# An antibody interface with a retroviral-like aspartic protease

The target is a retroviral-like aspartic protease from a Spirochaetota bacterium. Its binding site centres on strands that mix hydrophobic and polar side chains, bordered by loops and a helical segment bearing basic residues. The binder is an antibody Fv, numbered sequentially along each chain. All structures and binding outcomes described here are computational estimates, and none has been measured.

Target sequence: MKQKYHLPCINRYGEVIMALLEKEVTIKGLKGSKIVRALFDSGASYSCIRRSVAEQISMLEQLEEPMEFATADEGTYVRADHVVHLSFFFPDTKRRFTDEFMVLETLSEDLIIGAVTMQKWKIRLDFDTEEVLYDKKMHKLRL

Starting design: VH: QVQLVETGGGLVQPGGSLRLSCEASEIDFAGSDMTWVRQAPGKGLEWVSLIGPLGATSLSDSLKGRFTVSRDNSKNTMNLEMNSLRAGDTAVYYCARLSPESPDAMDVWGQGTTVTVSS VL: AIQLTQSPSSLSASVGDRVTITCQATHDVITAVNWYQQKPGKAPKLLIYDDDDLETGVPSRFSGSGFGTTFTFTISSLQPEDIATYFCHQNDFPIRIFGPGTKVEIK

In silico complex, binder last:
Amino acid sequence: MKQKYHLPCINRYGEVIMALLEKEVTIKGLKGSKIVRALFDSGASYSCIRRSVAEQISMLEQLEEPMEFATADEGTYVRADHVVHLSFFFPDTKRRFTDEFMVLETLSEDLIIGAVTMQKWKIRLDFDTEEVLYDKKMHKLRL
Amino acid sequence: QVQLVETGGGLVQPGGSLRLSCEASEIDFAGSDMTWVRQAPGKGLEWVSLIGPLGATSLSDSLKGRFTVSRDNSKNTMNLEMNSLRAGDTAVYYCARLSPESPDAMDVWGQGTTVTVSS
Amino acid sequence: AIQLTQSPSSLSASVGDRVTITCQATHDVITAVNWYQQKPGKAPKLLIYDDDDLETGVPSRFSGSGFGTTFTFTISSLQPEDIATYFCHQNDFPIRIFGPGTKVEIK
Repeated sequence: MKQKYHLPCINRYGEVIMALLEKEVTIKGLKGSKIVRALFDSGASYSCIRRSVAEQISMLEQLEEPMEFATADEGTYVRADHVVHLSFFFPDTKRRFTDEFMVLETLSEDLIIGAVTMQKWKIRLDFDTEEVLYDKKMHKLRL
Repeated sequence: QVQLVETGGGLVQPGGSLRLSCEASEIDFAGSDMTWVRQAPGKGLEWVSLIGPLGATSLSDSLKGRFTVSRDNSKNTMNLEMNSLRAGDTAVYYCARLSPESPDAMDVWGQGTTVTVSS
Repeated sequence: AIQLTQSPSSLSASVGDRVTITCQATHDVITAVNWYQQKPGKAPKLLIYDDDDLETGVPSRFSGSGFGTTFTFTISSLQPEDIATYFCHQNDFPIRIFGPGTKVEIK
């Protein structure tokens, strides 16, 4: 049996079913960029993007073996056949964040940022303040 | 001790093909972004390719169509298939890992394998 | 895509001298600059990441800073073991770009 992956924020139809922290981000790929709303889900194994969005900004790469993500609906899965490398930017910084995004055919939202991406970039969620916390890192001024 | 070892270099004629391998030990290879970087004799470093844990790739524009990067996580290996080789591809080829502390930086490097394209 | 230049291309200095290398980008992509040391016949070694953070085990005489499109690498007191070529590096997704290198020698 292959390792199982999780997308607990969506149902079998790819619709988001829970309140998640979200931020507007700019995503950039090989063909262009787009402003999207990103949902942050630490329960999601990997970051995901809807195919119709990914195709606008980049070239998709076929996975050697498709990946299946267990949804909130018990015993149901959504499938990713493709993956894409993308950068994303928060609105208040030009700091570039990058990761692999699983391409989903059916997803009601544009973009989900998952656990691997958040750990990679030390992105944290503060549910008390409803904030997404990240290092804004800018080139430092020197006198 | 973290170790990356490149193999597969050698002498090849123009138009020929070569397959390089990078074998990792003592790192979490399956969870790491991996890179190839080359250095022509007496020249600087040139990025060749990147491959993520799930197989998403990026290649230098000048090498697309001729080079292919792949990985086998069960064997802790990354490979570089090089086709239609030219004299300008003569270089030492390094594999490197992107740092888990700073994913833009390459914190572990192999010793390199030499590719010479000459008639 | 950005291009990186480095100045000087080479330098020769005495033990104990302060050495400064400049890396210049053609435009600001707001990503970190990293610095690598390559000793003759060896693989590159990461010294500085994220503009000014020292990699584990790197002596404190090495430092880095960044300003707009200009990034600076400094050796506060040059040592004999610092004979090497130094490269700056920046990520302009999807491309990773290295500067051409600065060769440092001891007089």

In the starting model, heavy CDR-H2 lies along the strands, making backbone hydrogen bonds to target Glu100, while heavy CDR-H3 meets target Lys120, Trp121 and Lys122. Light CDR-L3 covers target His85 and Thr98, and the aspartates of light CDR-L2 face target Lys137. Each step mutates the best design so far, called the reference, and is compared with it.

## Step 1. Heavy Leu54Phe

Heavy Leu54Phe is predicted to be neutral, so the starting design remains the reference. Both side chains rest against target Tyr46, Met67, Glu100 and Met102, and the backbone hydrogen bond to Glu100 persists. This largely hydrophobic patch appears to accept either an aliphatic chain or a phenyl ring.

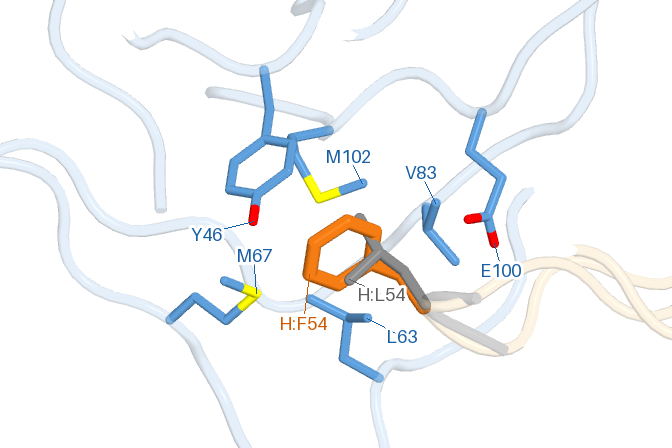
Heavy Leu54Phe near target Tyr46, Met67 and Met102, with the old side chain gray, the new one orange and target residues blue. These views use one predicted model apiece and draw its polar contacts as dashes; the discussion ignores those that don't recur across predictions.

## Step 2. Heavy Thr57Asp, light Asp28Ser and Phe93Leu

With heavy Thr57Asp, light Asp28Ser and light Phe93Leu, computed binding goes down sharply, and the set is discarded. In the reference, heavy Thr57 hydrogen-bonds to target Glu61, light Asp28 grazes target His139, and light Phe93 covers target His85, Leu86, Ser87, Arg96 and Thr98. The variant cannot be placed reliably. Repulsion from Glu61 and loss of the broad aromatic contact are both plausible causes.

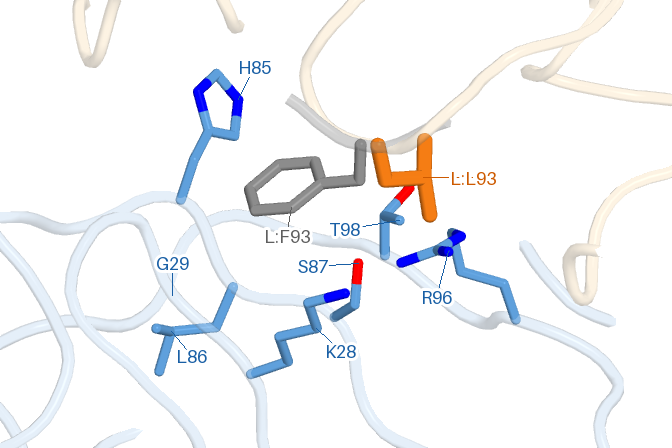
Light Phe93Leu, overlaid on the reference pose, near target His85, Arg96 and Thr98.

## Step 3. Light Phe93Tyr

Light Phe93Tyr leaves computed binding about level and is not retained. The tyrosine keeps contact with target Arg96 and Thr98 but gives up His85, Leu86 and Ser87. Losses elsewhere include the salt bridge from heavy Glu101 to target Lys122, while light Asp51 and Asp53 gain polar contacts with target Lys140, which may compensate.

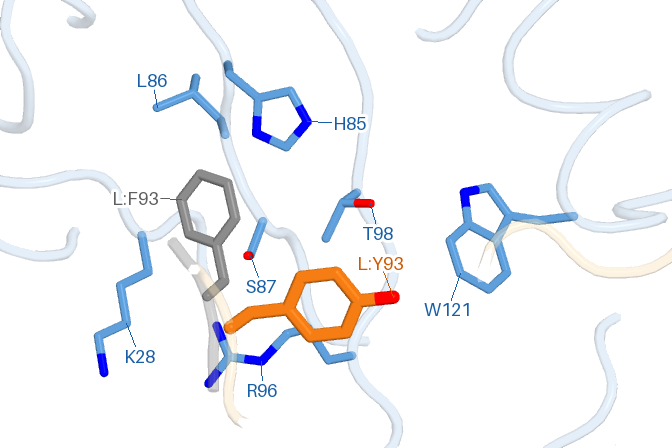
Light Phe93Tyr beside target His85, Ser87, Arg96 and Thr98.

## Step 4. Heavy Thr57Asp, light Asp51Pro and Asn91Leu

The combination of heavy Thr57Asp, light Asp51Pro and light Asn91Leu is predicted to be deleterious, and the reference stands. Heavy position 57 loses its hydrogen bonds to target Glu61 and instead places a negative charge beside that carboxylate. Repulsion is a likely contributor, although the light mutations, at positions with little target contact, could alter loop shape.

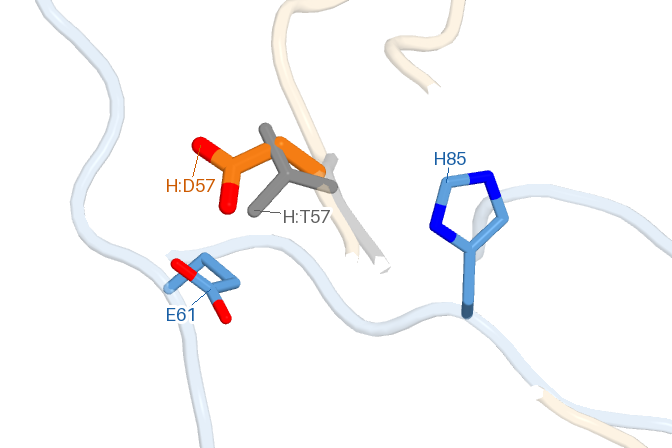
Heavy Thr57Asp with target Glu61 and His85.

## Step 5. Light Ile30Phe

With light Ile30Phe, computed binding goes up, and the variant becomes the reference. Both residues lie against target Lys94, whose long aliphatic stem may be better covered by a flat ring. The contacts do not themselves explain the gain, since no new partner appears and some are lost, including the salt bridge from light Asp92 to target Arg96.

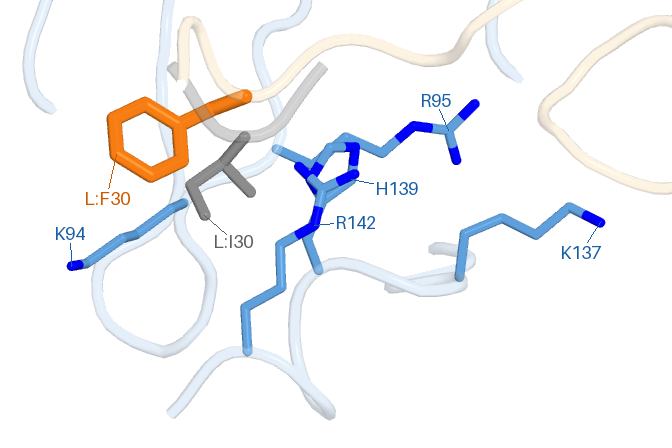
Light Ile30Phe near target Lys94, Arg95 and His139.

## Step 6. Heavy Leu54Ser, light Phe30Tyr and Phe93Ala

Heavy Leu54Ser, light Phe30Tyr and light Phe93Ala are together predicted to be strongly deleterious and are dropped. No dependable model of the complex emerges. Serine probably covers the patch around target Met67 poorly, and alanine cannot span target His85 to Thr98 as the ring does. The effect of the added hydroxyl near target Lys94 cannot be separated from these truncations.

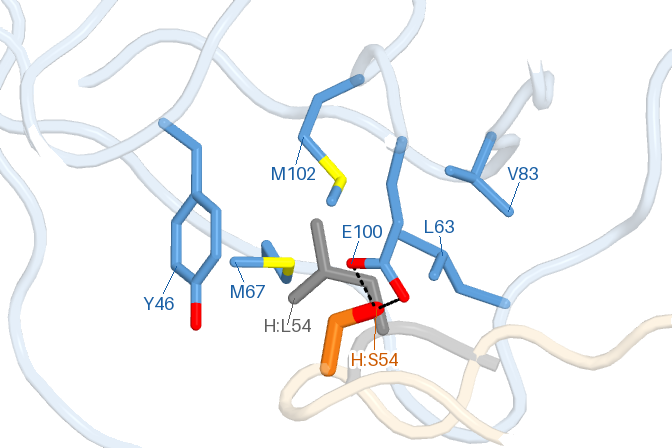
Heavy Leu54Ser with target Tyr46, Met67, Val83 and Met102.

## Step 7. Heavy Leu54Phe

Heavy Leu54Phe, now alongside light Phe30, is again predicted to be neutral and is not adopted. The ring retains the leucine's partners apart from target Val83, while light Phe93 picks up target Gly29. The extra bulk seems to offer no net advantage in this background.

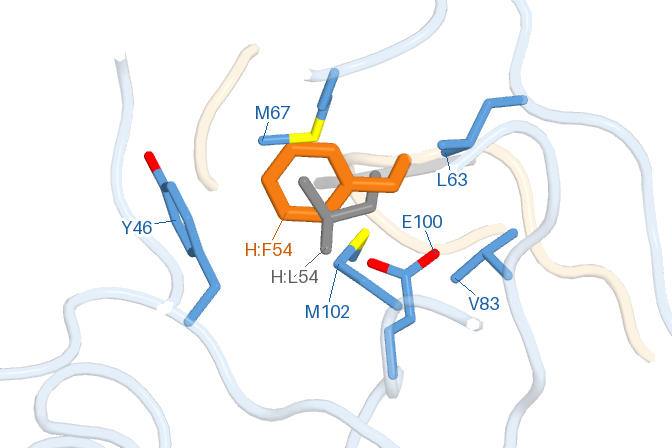
Heavy Leu54Phe among target Tyr46, Met67, Val83 and Met102.

## Step 8. Heavy Asp33Glu, Leu54Met and Ala56Thr

Heavy Asp33Glu, Leu54Met and Ala56Thr are jointly predicted to be beneficial, and all enter the reference. Heavy Thr56 keeps the alanine's contacts, extends to target Glu61 and Val84, and adds hydrogen bonds to target His85 and Glu100. Heavy Glu33 preserves the salt bridge to target Lys120 without the aspartate's close approach to the like-charged Glu100. Heavy Met54 stays against target Met67 and Met102 but leaves Tyr46 and Val83. Added hydrogen bonding and reduced repulsion may both contribute.

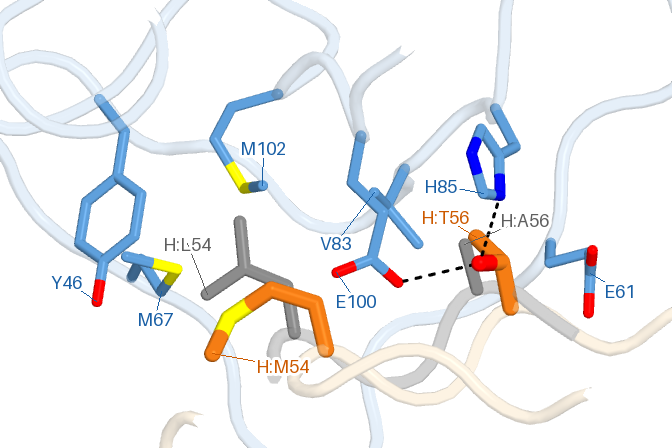
Heavy Leu54Met and Ala56Thr with target Met67, His85, Glu100 and Met102.

## Step 9. Heavy Gly52Ala and Met54Phe, light Ala32Ser

When heavy Gly52Ala and Met54Phe are combined with light Ala32Ser, computed binding goes up, giving a new reference. The methyl of heavy Ala52 firms up a marginal contact with target Glu100, heavy Phe54 adds target Tyr46 and Leu63, and heavy Glu33 gains a hydrogen bond to target His85. Light Ser32 has no consistent partner, where alanine brushed target Met138. A closer fit of CDR-H2 is a reasonable inference, but no single mutation can be credited.

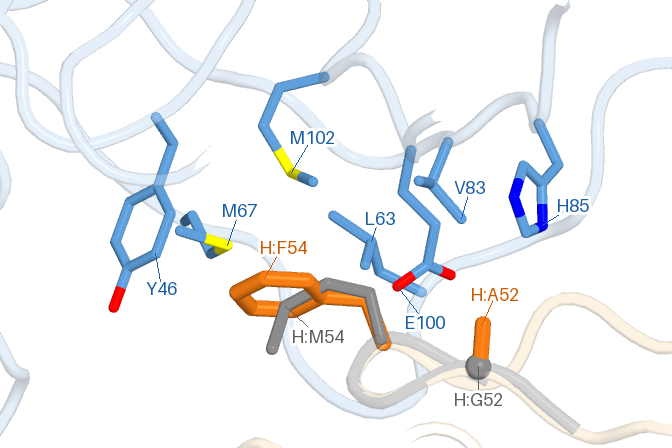
Heavy Met54Phe and Gly52Ala with target Tyr46, Leu63, Met67 and Glu100.

## Step 10. Heavy Thr56His and Pro103Asp, light Asn91Gln

Heavy Thr56His, heavy Pro103Asp and light Asn91Gln send computed binding far down and are rejected. The variant's placement is uncertain, so any explanation rests on the reference. Histidine may be too large for the threonine's niche by target His85 and Glu100, while aspartate replaces a nonpolar ring lying against target Lys120 and Trp121. Light Asn91 has no stable target contact to lose.

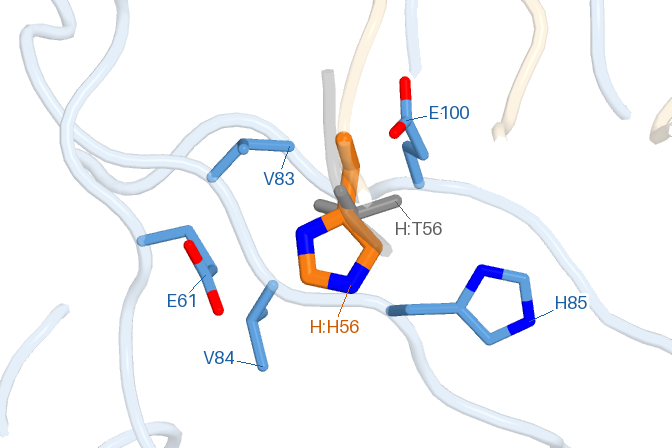
Heavy Thr56His near target Glu61, Val83, His85 and Glu100.

## Step 11. Heavy Thr56Ala

The reversion heavy Thr56Ala is predicted to be deleterious, so threonine stays. Alanine keeps the backbone hydrogen bond to target Glu100 but loses the side-chain bonds to His85 and Glu100, along with contact to Glu61, Val83 and Val84. Light Asp53 also loses its salt bridge to target Lys137. This isolated change supports a contribution from the threonine, probably through both its hydroxyl and its methyl.

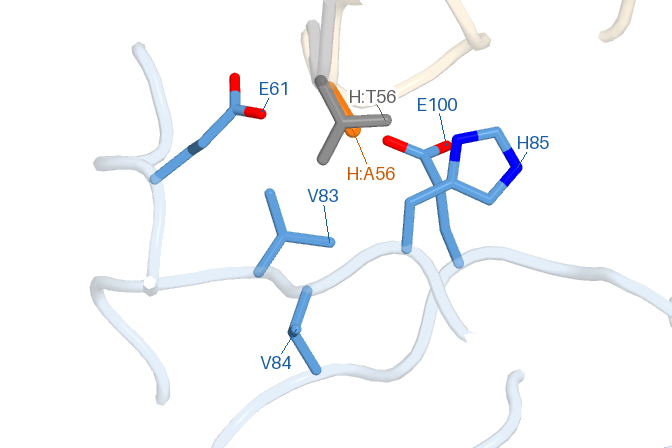
Heavy Thr56Ala with target Val83, Val84, His85 and Glu100.

## Step 12. Heavy Phe54Trp

With heavy Phe54Trp alone, computed binding goes down steeply, and phenylalanine is kept. The phenyl ring sits among target Tyr46, Leu63, Met67, Glu100 and Met102, whereas the tryptophan variant finds no convincing bound arrangement. Since leucine, methionine and phenylalanine are all accommodated, the indole probably exceeds the available space.

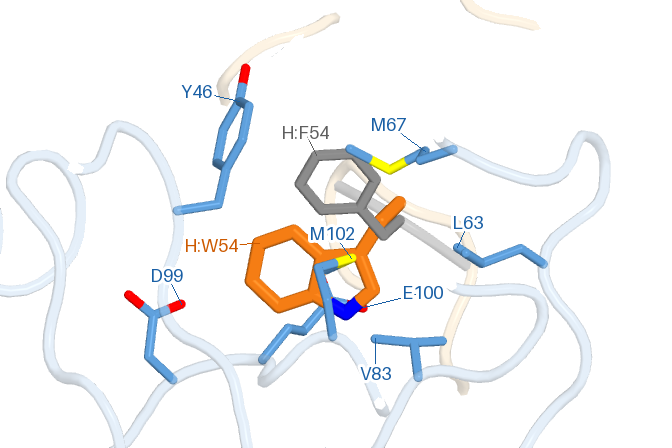
Heavy Phe54Trp, overlaid on the reference pose, near target Tyr46, Leu63, Met67 and Met102.

## Step 13. Heavy Phe54Leu and Glu101Trp, light Asp52Trp

Heavy Phe54Leu and Glu101Trp with light Asp52Trp are predicted to be deleterious, leaving the reference unchanged. Heavy Trp101 retains a backbone hydrogen bond to target Lys122 but forfeits the salt bridge. Light Trp52 exchanges a salt bridge with target Lys137 for contact with His139, and heavy Leu54 trades target Leu63 for Val83. The bond from heavy Glu33 to target His85 also disappears. Lost charge pairing may matter most, given the earlier parity of leucine and phenylalanine.

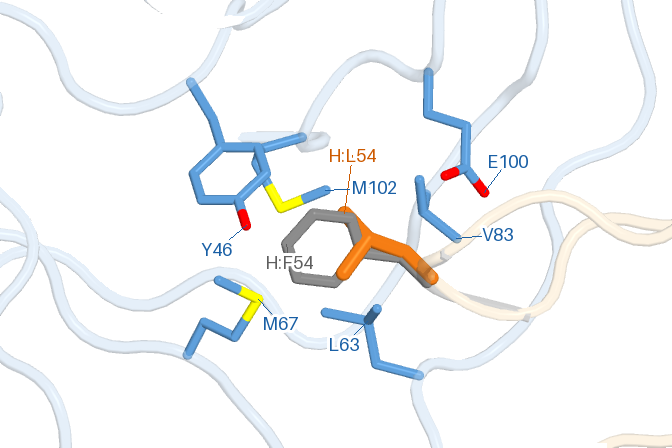
Heavy Phe54Leu beside target Tyr46, Leu63, Met67 and Val83.

## Step 14. Heavy Pro103Trp and Asp104Arg, light Phe30Ile

After heavy Pro103Trp, heavy Asp104Arg and light Phe30Ile, computed binding goes down greatly, and none is carried forward. The complex cannot be modelled with confidence. Tryptophan may crowd target Lys120 and Trp121, and arginine brings positive charge near that basic segment, where aspartate only skimmed Trp121. The light mutation also undoes the favorable change of step 5.

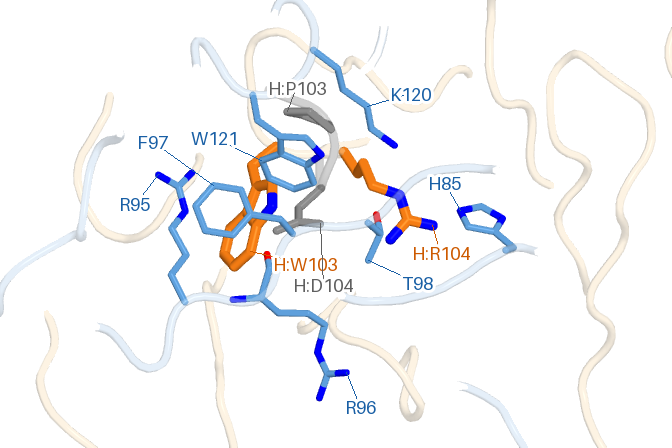
Heavy Pro103Trp and Asp104Arg, overlaid on the reference pose, near target Arg96, Lys120 and Trp121.

## Step 15. Heavy Gly31Ala, Phe54Leu and Thr56Ala

Together, heavy Gly31Ala, Phe54Leu and Thr56Ala are predicted to be strongly deleterious, and the reference holds. Heavy Ala56 again lacks the side-chain hydrogen bonds to target His85 and Glu100, and heavy Leu54 loses target Leu63. Heavy position 31 has no persistent contact in either form. Although heavy Thr57 gains a hydrogen bond to target Glu61, light Val29 and Phe30 lose backbone bonds to target Arg96, suggesting that the disturbance spreads across the interface.

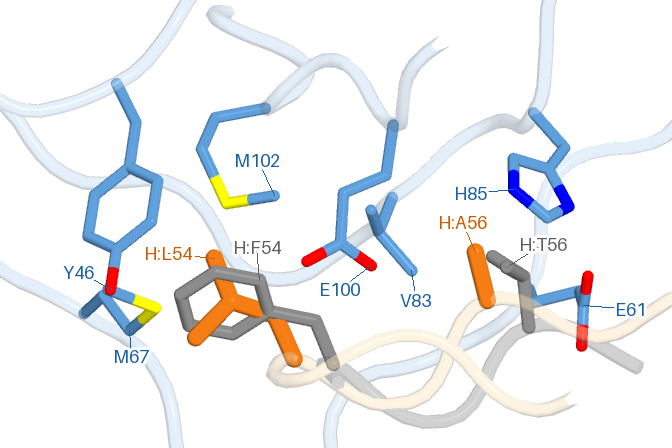
Heavy Phe54Leu and Thr56Ala with target Tyr46, Met67, His85 and Glu100.

## The final design and the target's preferences

The best design is the reference established in step 9, with predicted binding far better than at the start. It carries heavy Asp33Glu, Gly52Ala, Leu54Phe and Ala56Thr, together with light Ile30Phe and Ala32Ser.

Final design: VH: QVQLVETGGGLVQPGGSLRLSCEASEIDFAGSEMTWVRQAPGKGLEWVSLIAPFGTTSLSDSLKGRFTVSRDNSKNTMNLEMNSLRAGDTAVYYCARLSPESPDAMDVWGQGTTVTVSS VL: AIQLTQSPSSLSASVGDRVTITCQATHDVFTSVNWYQQKPGKAPKLLIYDDDDLETGVPSRFSGSGFGTTFTFTISSLQPEDIATYFCHQNDFPIRIFGPGTKVEIK

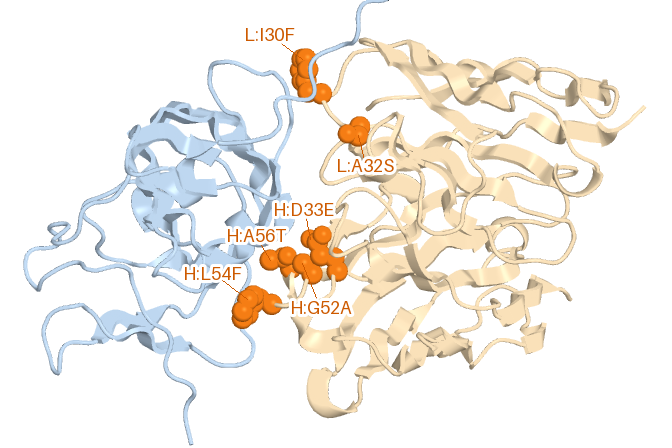
The final complex, with the target pale blue, the binder pale orange and side chains that differ from the start shown as orange spheres.

The predictions favor an interface built around heavy CDR-H2 and its backbone hydrogen bonds to target Glu100. Heavy position 56 prefers threonine to alanine, apparently for a compact side chain that bonds to target His85 and Glu100. Heavy position 54 suits a hydrophobic residue up to the size of phenylalanine. On the light chain, phenylalanine is favored over isoleucine at position 30, and position 93 accepts either phenylalanine or tyrosine.

Evidence from combined mutations is less certain, but it supports heavy Glu33, Ala52, Thr57 and Pro103, with acidic residues at heavy 101 and light 52 facing target Lys122 and Lys137. The clearest substitution to avoid is tryptophan at heavy 54. More tentatively, the predictions disfavor serine there, histidine at heavy 56, an acid at heavy 57 beside target Glu61, charge or bulk in place of heavy Pro103, and removal of the aromatic ring at light 93.